Side-chain edits in a minibinder against a bacterial response regulator

The target is a bacterial two-component system response regulator, or possibly one domain of it.

Target sequence: MLARILIVEDHPDSREILRIQIERLGYGVIEARSGEEAIEKALAQNPDLIIMDLRLPGINGIEATVVLKQSSNTSHIPVIAHSASREENCKAEALKAGMVEFLPKPTPPKVFAEVLQRHLGMSTEGQYRRAGGN

Starting binder sequence: SKMRKELAKVFKKYLLKIAKRNGKEEYFSDDIDERIEEYIKGRTSAEEIAKIFKKVLEFFKLPFSEEELEEFYEEVKKIFEEN

Backbone model:
């Protein structure tokens, strides 16, 4: 069964490039352009994991994560921070909000694949068919 | 298609050159051909190809010069003119 990942990124070209990266790792992709849309789609489509840009129009990724973790319908979904910022206080805020991992922009594909596998609990057999170590 | 295959070769040539000099060759070591095909898919002009090429470089934080982008654009434009 193909895990479905909600990617949250406001820039359309960046969102396309990220989608391609995640699809090539063997996952289905749901897209959101804002923190509000992320919450809506998490409720409606129940993704297996969320990759959340911290800088978003409207509510930011940390605020969106707090909302997600407060709802019984979405609190179970692991949220991974995806941020251009490497500041230690940003990492601390993300983890306090309930995010399970902090990935810098950019992250090498093998690290990305490893982190996704860790939080999805997927077996390695699906990864072979898709060159999932990328 | 023959044209899309030619575009992918030029895209790959420039991308790997820039990635290698920035120590990020590993970002593109697996499935690069498939990713490039997805970047090119649905783009029908040299301008569109140059735009996504620039965005890929920016996404992966690969510094480039305006001269390099112009060289890339001119090679891509020739492919469109010849097809």
């Amino acid at each position: 069964m193909l895990a479905r990942i909600l990617i949250v990124e406001d820039h359309p070209d960046s969102r396309e490039i990220l989608r391609i990266q995640i699809e090539r790792l063997g996952y289905g992709v749901i897209e959101a352009r804002s923190g509000e849309e992320a919450i809506e789609k998490a409720l409606a489509q129940n993704p297996d994991l969320i990759i959340m840009d911290l800088r978003l129009p409207g509510i930011n990724g940390i605020e969106a994560t707090v909302v997600l973790k407060q709802s019984s319908n979405t609190s179970h979904i692991p949220v991974i921070a995806h941020s251009a910022s490497r500041e230690e206080n940003c990492k601390a805020e993300a983890l306090k909000a309930g995010m399970v991992e902090f990935l810098p922009k950019p992250t090498p594909p093998k690290v990305f694949a490893e982190v996704l596998q860790r939080h999805l609990g997927m077996s390695t057999e699906g990864q072979y068919r898709r060159a999932g170590g990328n | 298609s023959k044209m899309r295959k030619e575009l992918a070769k030029v895209f790959k040539k420039y991308l790997l050159k820039i990635a290698k000099r920035n120590g990020k060759e590993e970002y593109f070591s697996d499935d690069i051909d498939e990713r490039i095909e997805e970047y090119i898919k649905g783009r029908t002009s040299a301008e569109e190809i140059a735009k996504i090429f620039k965005k890929v470089l920016e996404f992966f934080k690969l510094p480039f010069s305006e001269e390099e982008l112009e060289e890339f654009y001119e090679e891509v434009k020739k492919i469109f003119e010849e097809n």

Nothing here is measured: all structures and effects on binding are computed predictions.

The first trial changes the binder's Asp30 to Thr, in a loop position with no steady target contact. The variant is predicted to bind worse, so the starting design remains the reference, the best design so far. Thr30 only grazes target Pro109 and Lys110, while binder Tyr27 loses Pro109, which may explain the cost.

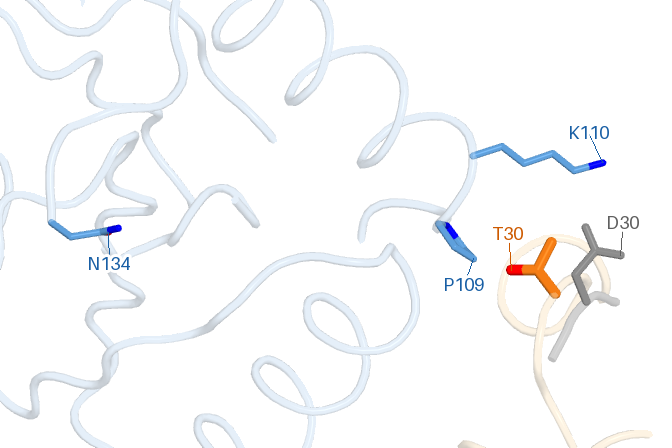
Asp30 to Thr, with the old side chain gray, the new one orange, and target Pro109, Lys110 and Asn134 blue. In every panel, a dashed line is a polar contact in that particular model; the text goes by what most predictions agree on, which may be fewer bonds.

In binder helix 3, Glu38 to Phe replaces a residue lying against target Ile20. Predicted binding is worse, and the edit is dropped. The ring still meets Ile20, but binder Arg35 loses that residue and binder Tyr39 loses target Ile17, suggesting that the added bulk disturbs its neighbours.

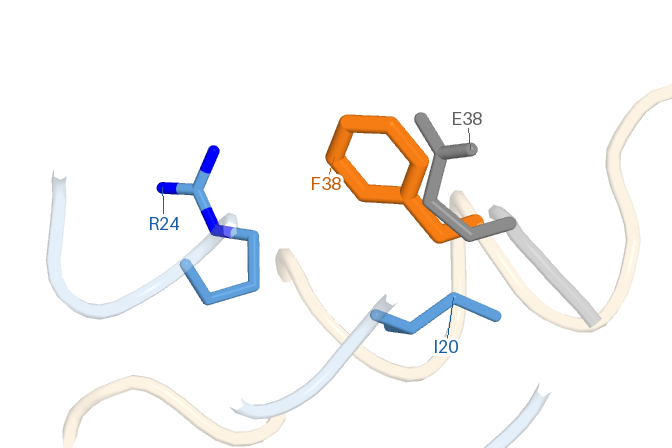
Glu38 to Phe, with target Ile20 and Arg24.

The next trial pairs Tyr27 to Trp in helix 2 with Ile79 to Val in helix 5. Tyr27 lies along target Pro106, Thr107, Pro108 and Pro109, whereas Ile79 has no steady contact. The pair is predicted to bind better and becomes the reference. Trp27 covers the same stretch and Val79 stays off the interface, although binder Phe60 leaves target Ile17 and binder Lys61 loses its hydrogen bond to the backbone of target Lys105. A broader aromatic face plausibly suits the proline rings, but this trial cannot separate the edits.

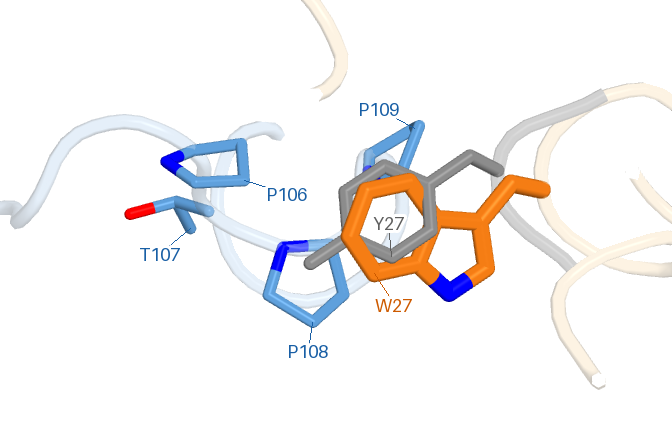
Tyr27 to Trp, with target Pro106 through Pro109.

Glu34 to Met alters a helix 3 residue that rests on target Arg24. Predicted binding is about the same, and the reference stands. Methionine keeps the contact, so a negative charge seems dispensable here.

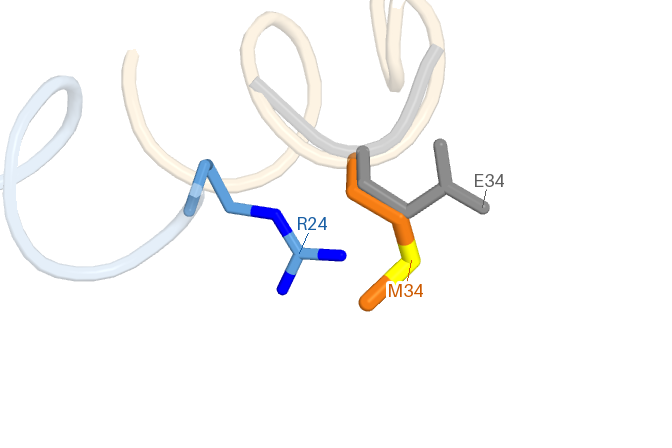
Glu34 to Met, with target Arg24.

In helix 4, Phe59 to Tyr adds a hydroxyl to a ring touching target Ser14, Ile17 and Leu18. This design is predicted to bind better and is carried forward. Tyr59 retains those contacts and forms a hydrogen bond to target Gln21, while binder Phe60 regains Ile17. The gain probably comes from adding a polar partner without sacrificing packing.

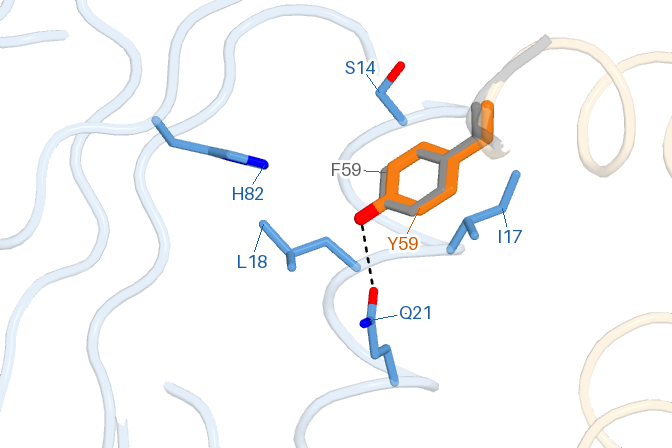
Phe59 to Tyr, with target Ser14, Ile17, Leu18 and Gln21.

Glu34 to Arg, beside target Arg24, is then combined with Arg43 to Lys, at a loop position forming a salt bridge with target Glu16. The combination is predicted to bind worse and is discarded. Lys43 preserves the bridge, but Arg34 brings positive charge close to Arg24. Repulsion is a likely cause, though neither edit is tested alone.

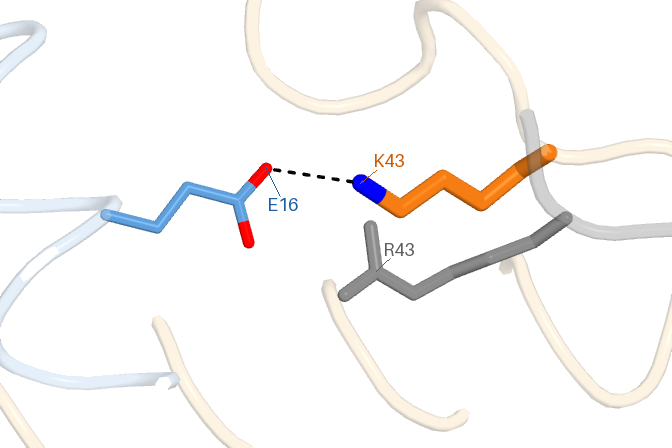
Arg43 to Lys, with target Glu16.

Val56 to Ile and Phe60 to Leu together alter helix 4 residues that contact target Ile17. Predicted binding is far worse, and neither is kept. The binder can no longer be placed reliably, so there are no new contacts to explain the loss. The fit around Ile17 may depend on shape as well as hydrophobicity.

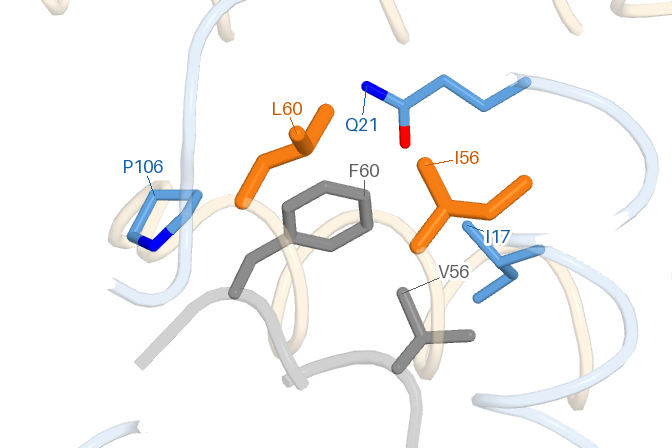
Val56 to Ile and Phe60 to Leu, with target Ile17, Gln21 and Pro106.

Glu38 to Phe is tried again, with Glu38 still against target Ile20 but the reference now carrying Trp27, Tyr59 and Val79. It is predicted to bind better and joins the reference. Phe38 now lies against target Glu23 and Arg24. Binder Lys55 gains a salt bridge to target Glu16, and binder Arg35 reaches target Pro109 while nearing the like charge of Arg24. Binder Glu34 stops packing against Arg24, and binder Val56 and Phe60 ease away from Ile17. The earlier edits apparently let the interface settle differently around the same ring.

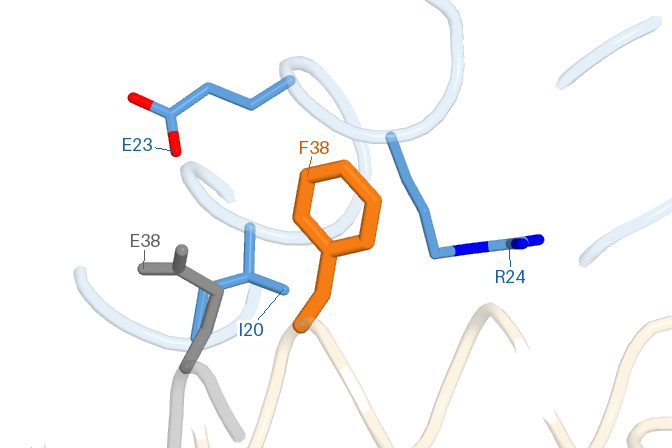
Glu38 to Phe, with target Ile20, Glu23 and Arg24.

Trp27 to Tyr restores the original residue along target Pro106 through Pro109. The reversal is predicted to bind worse, so Trp27 stays. Tyrosine touches the same residues, which suggests that tryptophan's advantage, here isolated from Val79, lies in covering them more fully.

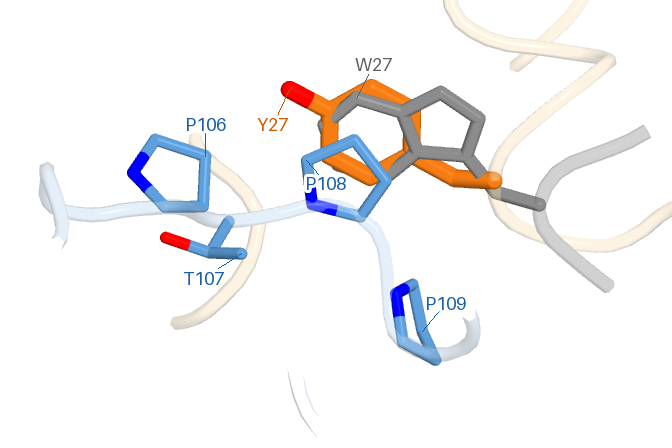
Trp27 to Tyr, with target Pro106 through Pro109.

Another trial joins Trp27 to Tyr, on that proline-rich stretch, with Lys55 to Ala in helix 4. Lys55 touches target Asp13 and Ile17 and forms salt bridges with Asp13 and Glu16. Predicted binding is worse, leaving the reference unchanged. Ala55 keeps the packing without the bridges, Tyr27 loses target Thr107, and binder Asp30 gains a bridge to target Lys110. Since Tyr27 is unfavorable alone, alanine need not be responsible.

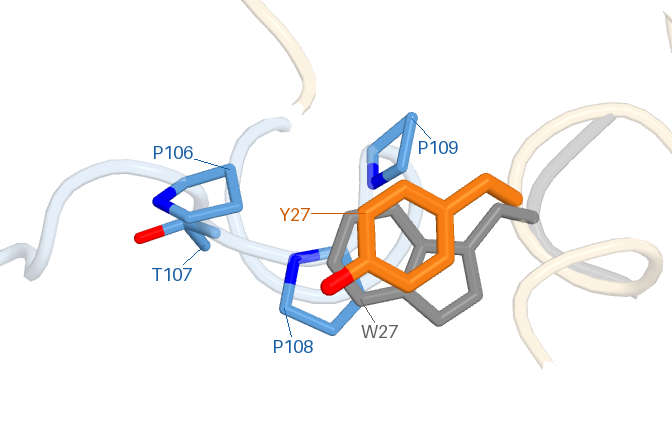
Trp27 to Tyr in the paired edit, with target Pro106 through Pro109.

Lys61 to Arg changes a loop residue touching target Pro106. The variant is predicted to bind about equally well and is not adopted. Arginine makes the same contact, and its larger charged group appears to find no new partner.

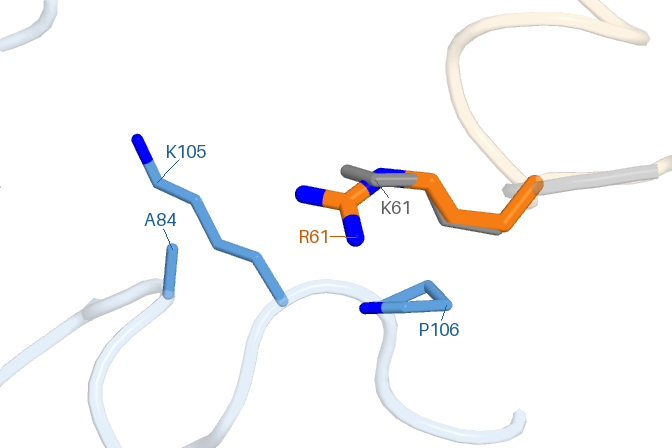
Lys61 to Arg, with target Ala84, Lys105 and Pro106.

Val56 to Trp enlarges a helix 4 residue that now only brushes target Ile17. This binder is predicted to bind far worse and is set aside. It docks differently, with Trp56 hydrogen bonding to target Glu36 and lying against target Gly58 and Ile59. The original arrangement probably lacks room for so large a ring.

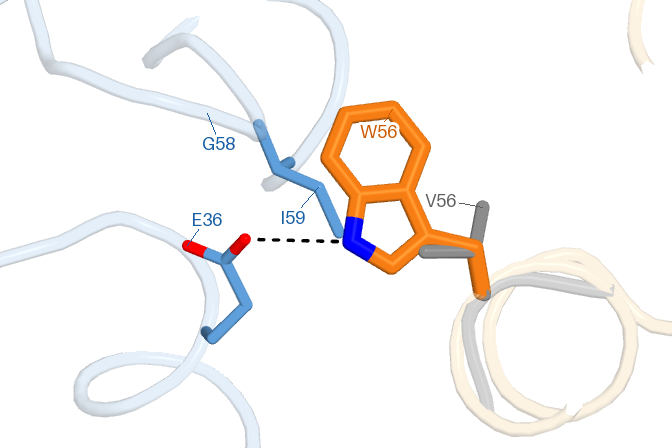
Val56 to Trp, with the old binder overlaid on the new pose beside target Glu36, Gly58 and Ile59.

Phe38 to Val removes the ring that meets target Glu23 and Arg24. Binding is predicted to be worse, so Phe38 remains. Valine contacts target Ile20 and Arg24, and binder Arg35 loses target Pro109. A short, branched side chain seems unable to match the ring's reach, and it is also less suited to a helix.

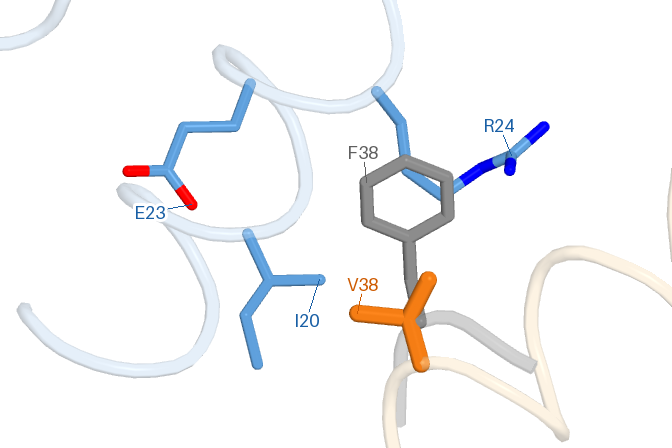
Phe38 to Val, with target Ile20, Glu23 and Arg24.

In helix 3, Arg35 to Gln neutralizes a residue touching target Pro109 and the similarly charged Arg24. Predicted binding hardly changes, and the reference is retained. Gln35 keeps Arg24 but loses Pro109, while binder Tyr39 gains target Ile17 and binder Tyr59 loses target Leu18. Relief from repulsion may offset the lost packing.

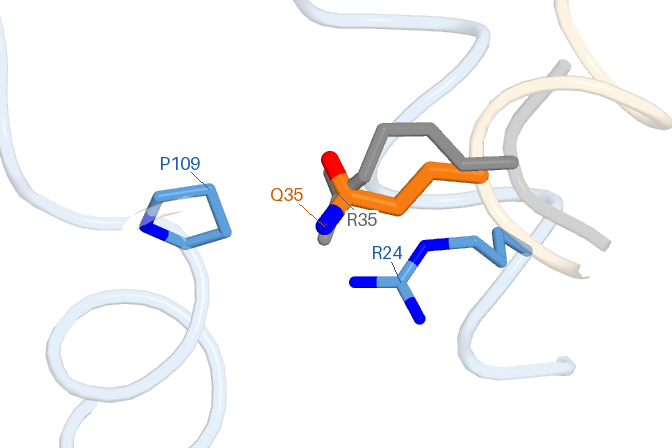
Arg35 to Gln, with target Arg24 and Pro109.

Arg35 to Phe and Lys55 to Phe are made together, replacing the arginine against target Arg24 and Pro109 and the lysine bridging to target Asp13 and Glu16. The result is predicted to bind far worse and is rejected. Both rings keep their predecessors' packing partners, but the bridges from position 55 vanish, as do binder Glu34's bridge to Arg24 and binder Tyr59's contact with target Leu18. Lost charge pairing and added bulk could both contribute.

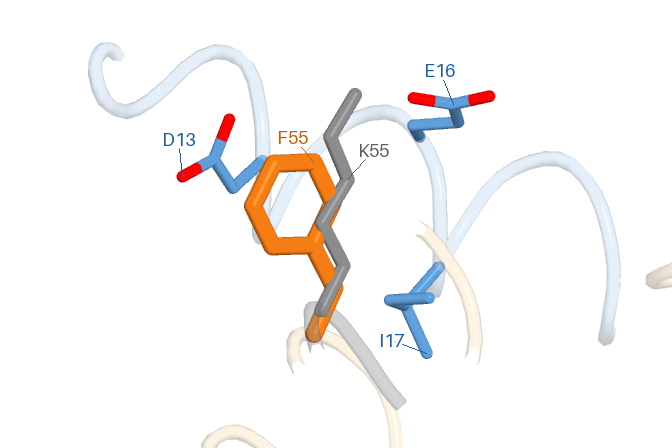
Lys55 to Phe, with target Asp13, Glu16 and Ile17.

Arg43 to Lys, at the bridge to target Glu16, is next paired with Tyr59 to Trp, against target Ser14, Ile17 and Leu18. Predicted binding is far worse, so the reference holds. The bridge survives, and Trp59 keeps its neighbours and adds target His82. These contacts do not explain the loss, although the larger ring may strain the fit.

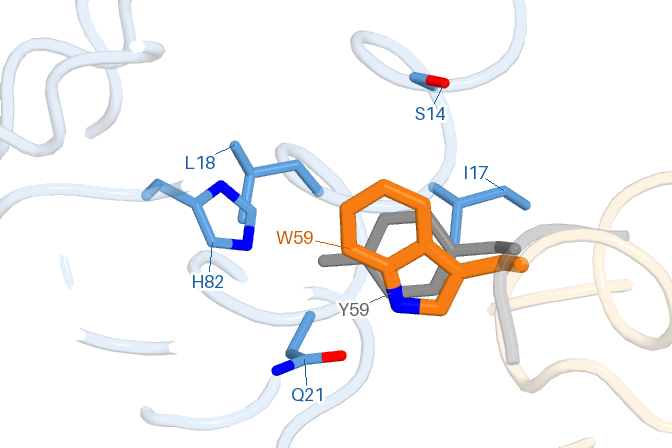
Tyr59 to Trp, with target Ser14, Ile17, Leu18, Gln21 and His82.

Arg35 to Met and Lys55 to Ala remove the positive charges beside target Arg24 and target Asp13 and Glu16, respectively. The design is predicted to bind about as well as the reference, which is kept. Met35 touches target Arg24 and Pro109, Ala55 touches target Asp13 and Ile17, and binder Ile52 gains Glu16. Either the lysine's bridges matter little, or reduced repulsion at position 35 compensates for them.

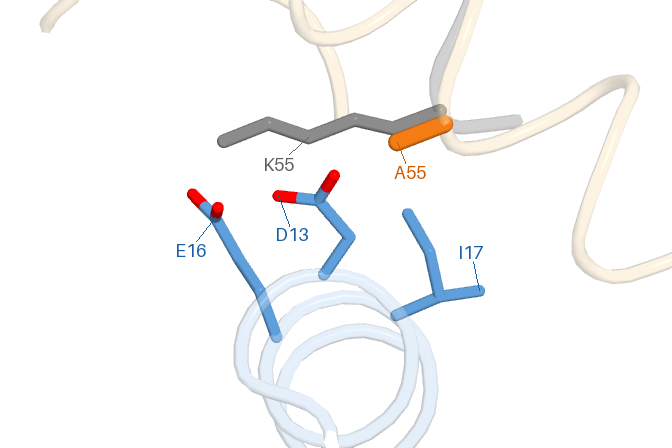
Lys55 to Ala, with target Asp13, Glu16 and Ile17.

The best design overall carries Tyr27 to Trp, Glu38 to Phe, Phe59 to Tyr and Ile79 to Val. It is predicted to bind far better than the start, with a confidently modelled interface.

Final binder sequence: SKMRKELAKVFKKYLLKIAKRNGKEEWFSDDIDERIEFYIKGRTSAEEIAKIFKKVLEYFKLPFSEEELEEFYEEVKKVFEEN

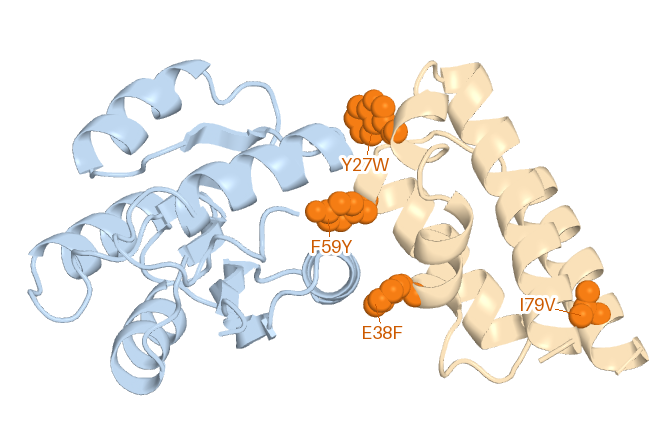
The final complex, with the target pale blue, the binder pale orange and the changed side chains as orange spheres.

Against this target, the predictions favor aromatic binder residues matched to their sites: Trp27 along target Pro106 through Pro109, Tyr59 against target Ser14, Ile17 and Leu18, and, once the other retained edits are present, Phe38 against target Glu23 and Arg24. The hydrogen bond from Tyr59 to target Gln21 does not persist in the final model, so it may be inessential. Binder Tyr39, Ile52 and Phe60 add hydrophobic packing, while binder Arg43 and Lys55 pair with target Glu16, and Lys55 also with Asp13.

The binder tolerates Met34, Gln35, Arg61, or Met35 together with Ala55, without predicted gain. The predictions argue against Thr30, Val38 and a bulky residue at 56. Less specifically, because the edits come in pairs, they also disfavor positive charge at 34, tryptophan at 59 (each tried with Lys43), phenylalanines at both 35 and 55, and reshaping Val56 and Phe60 together.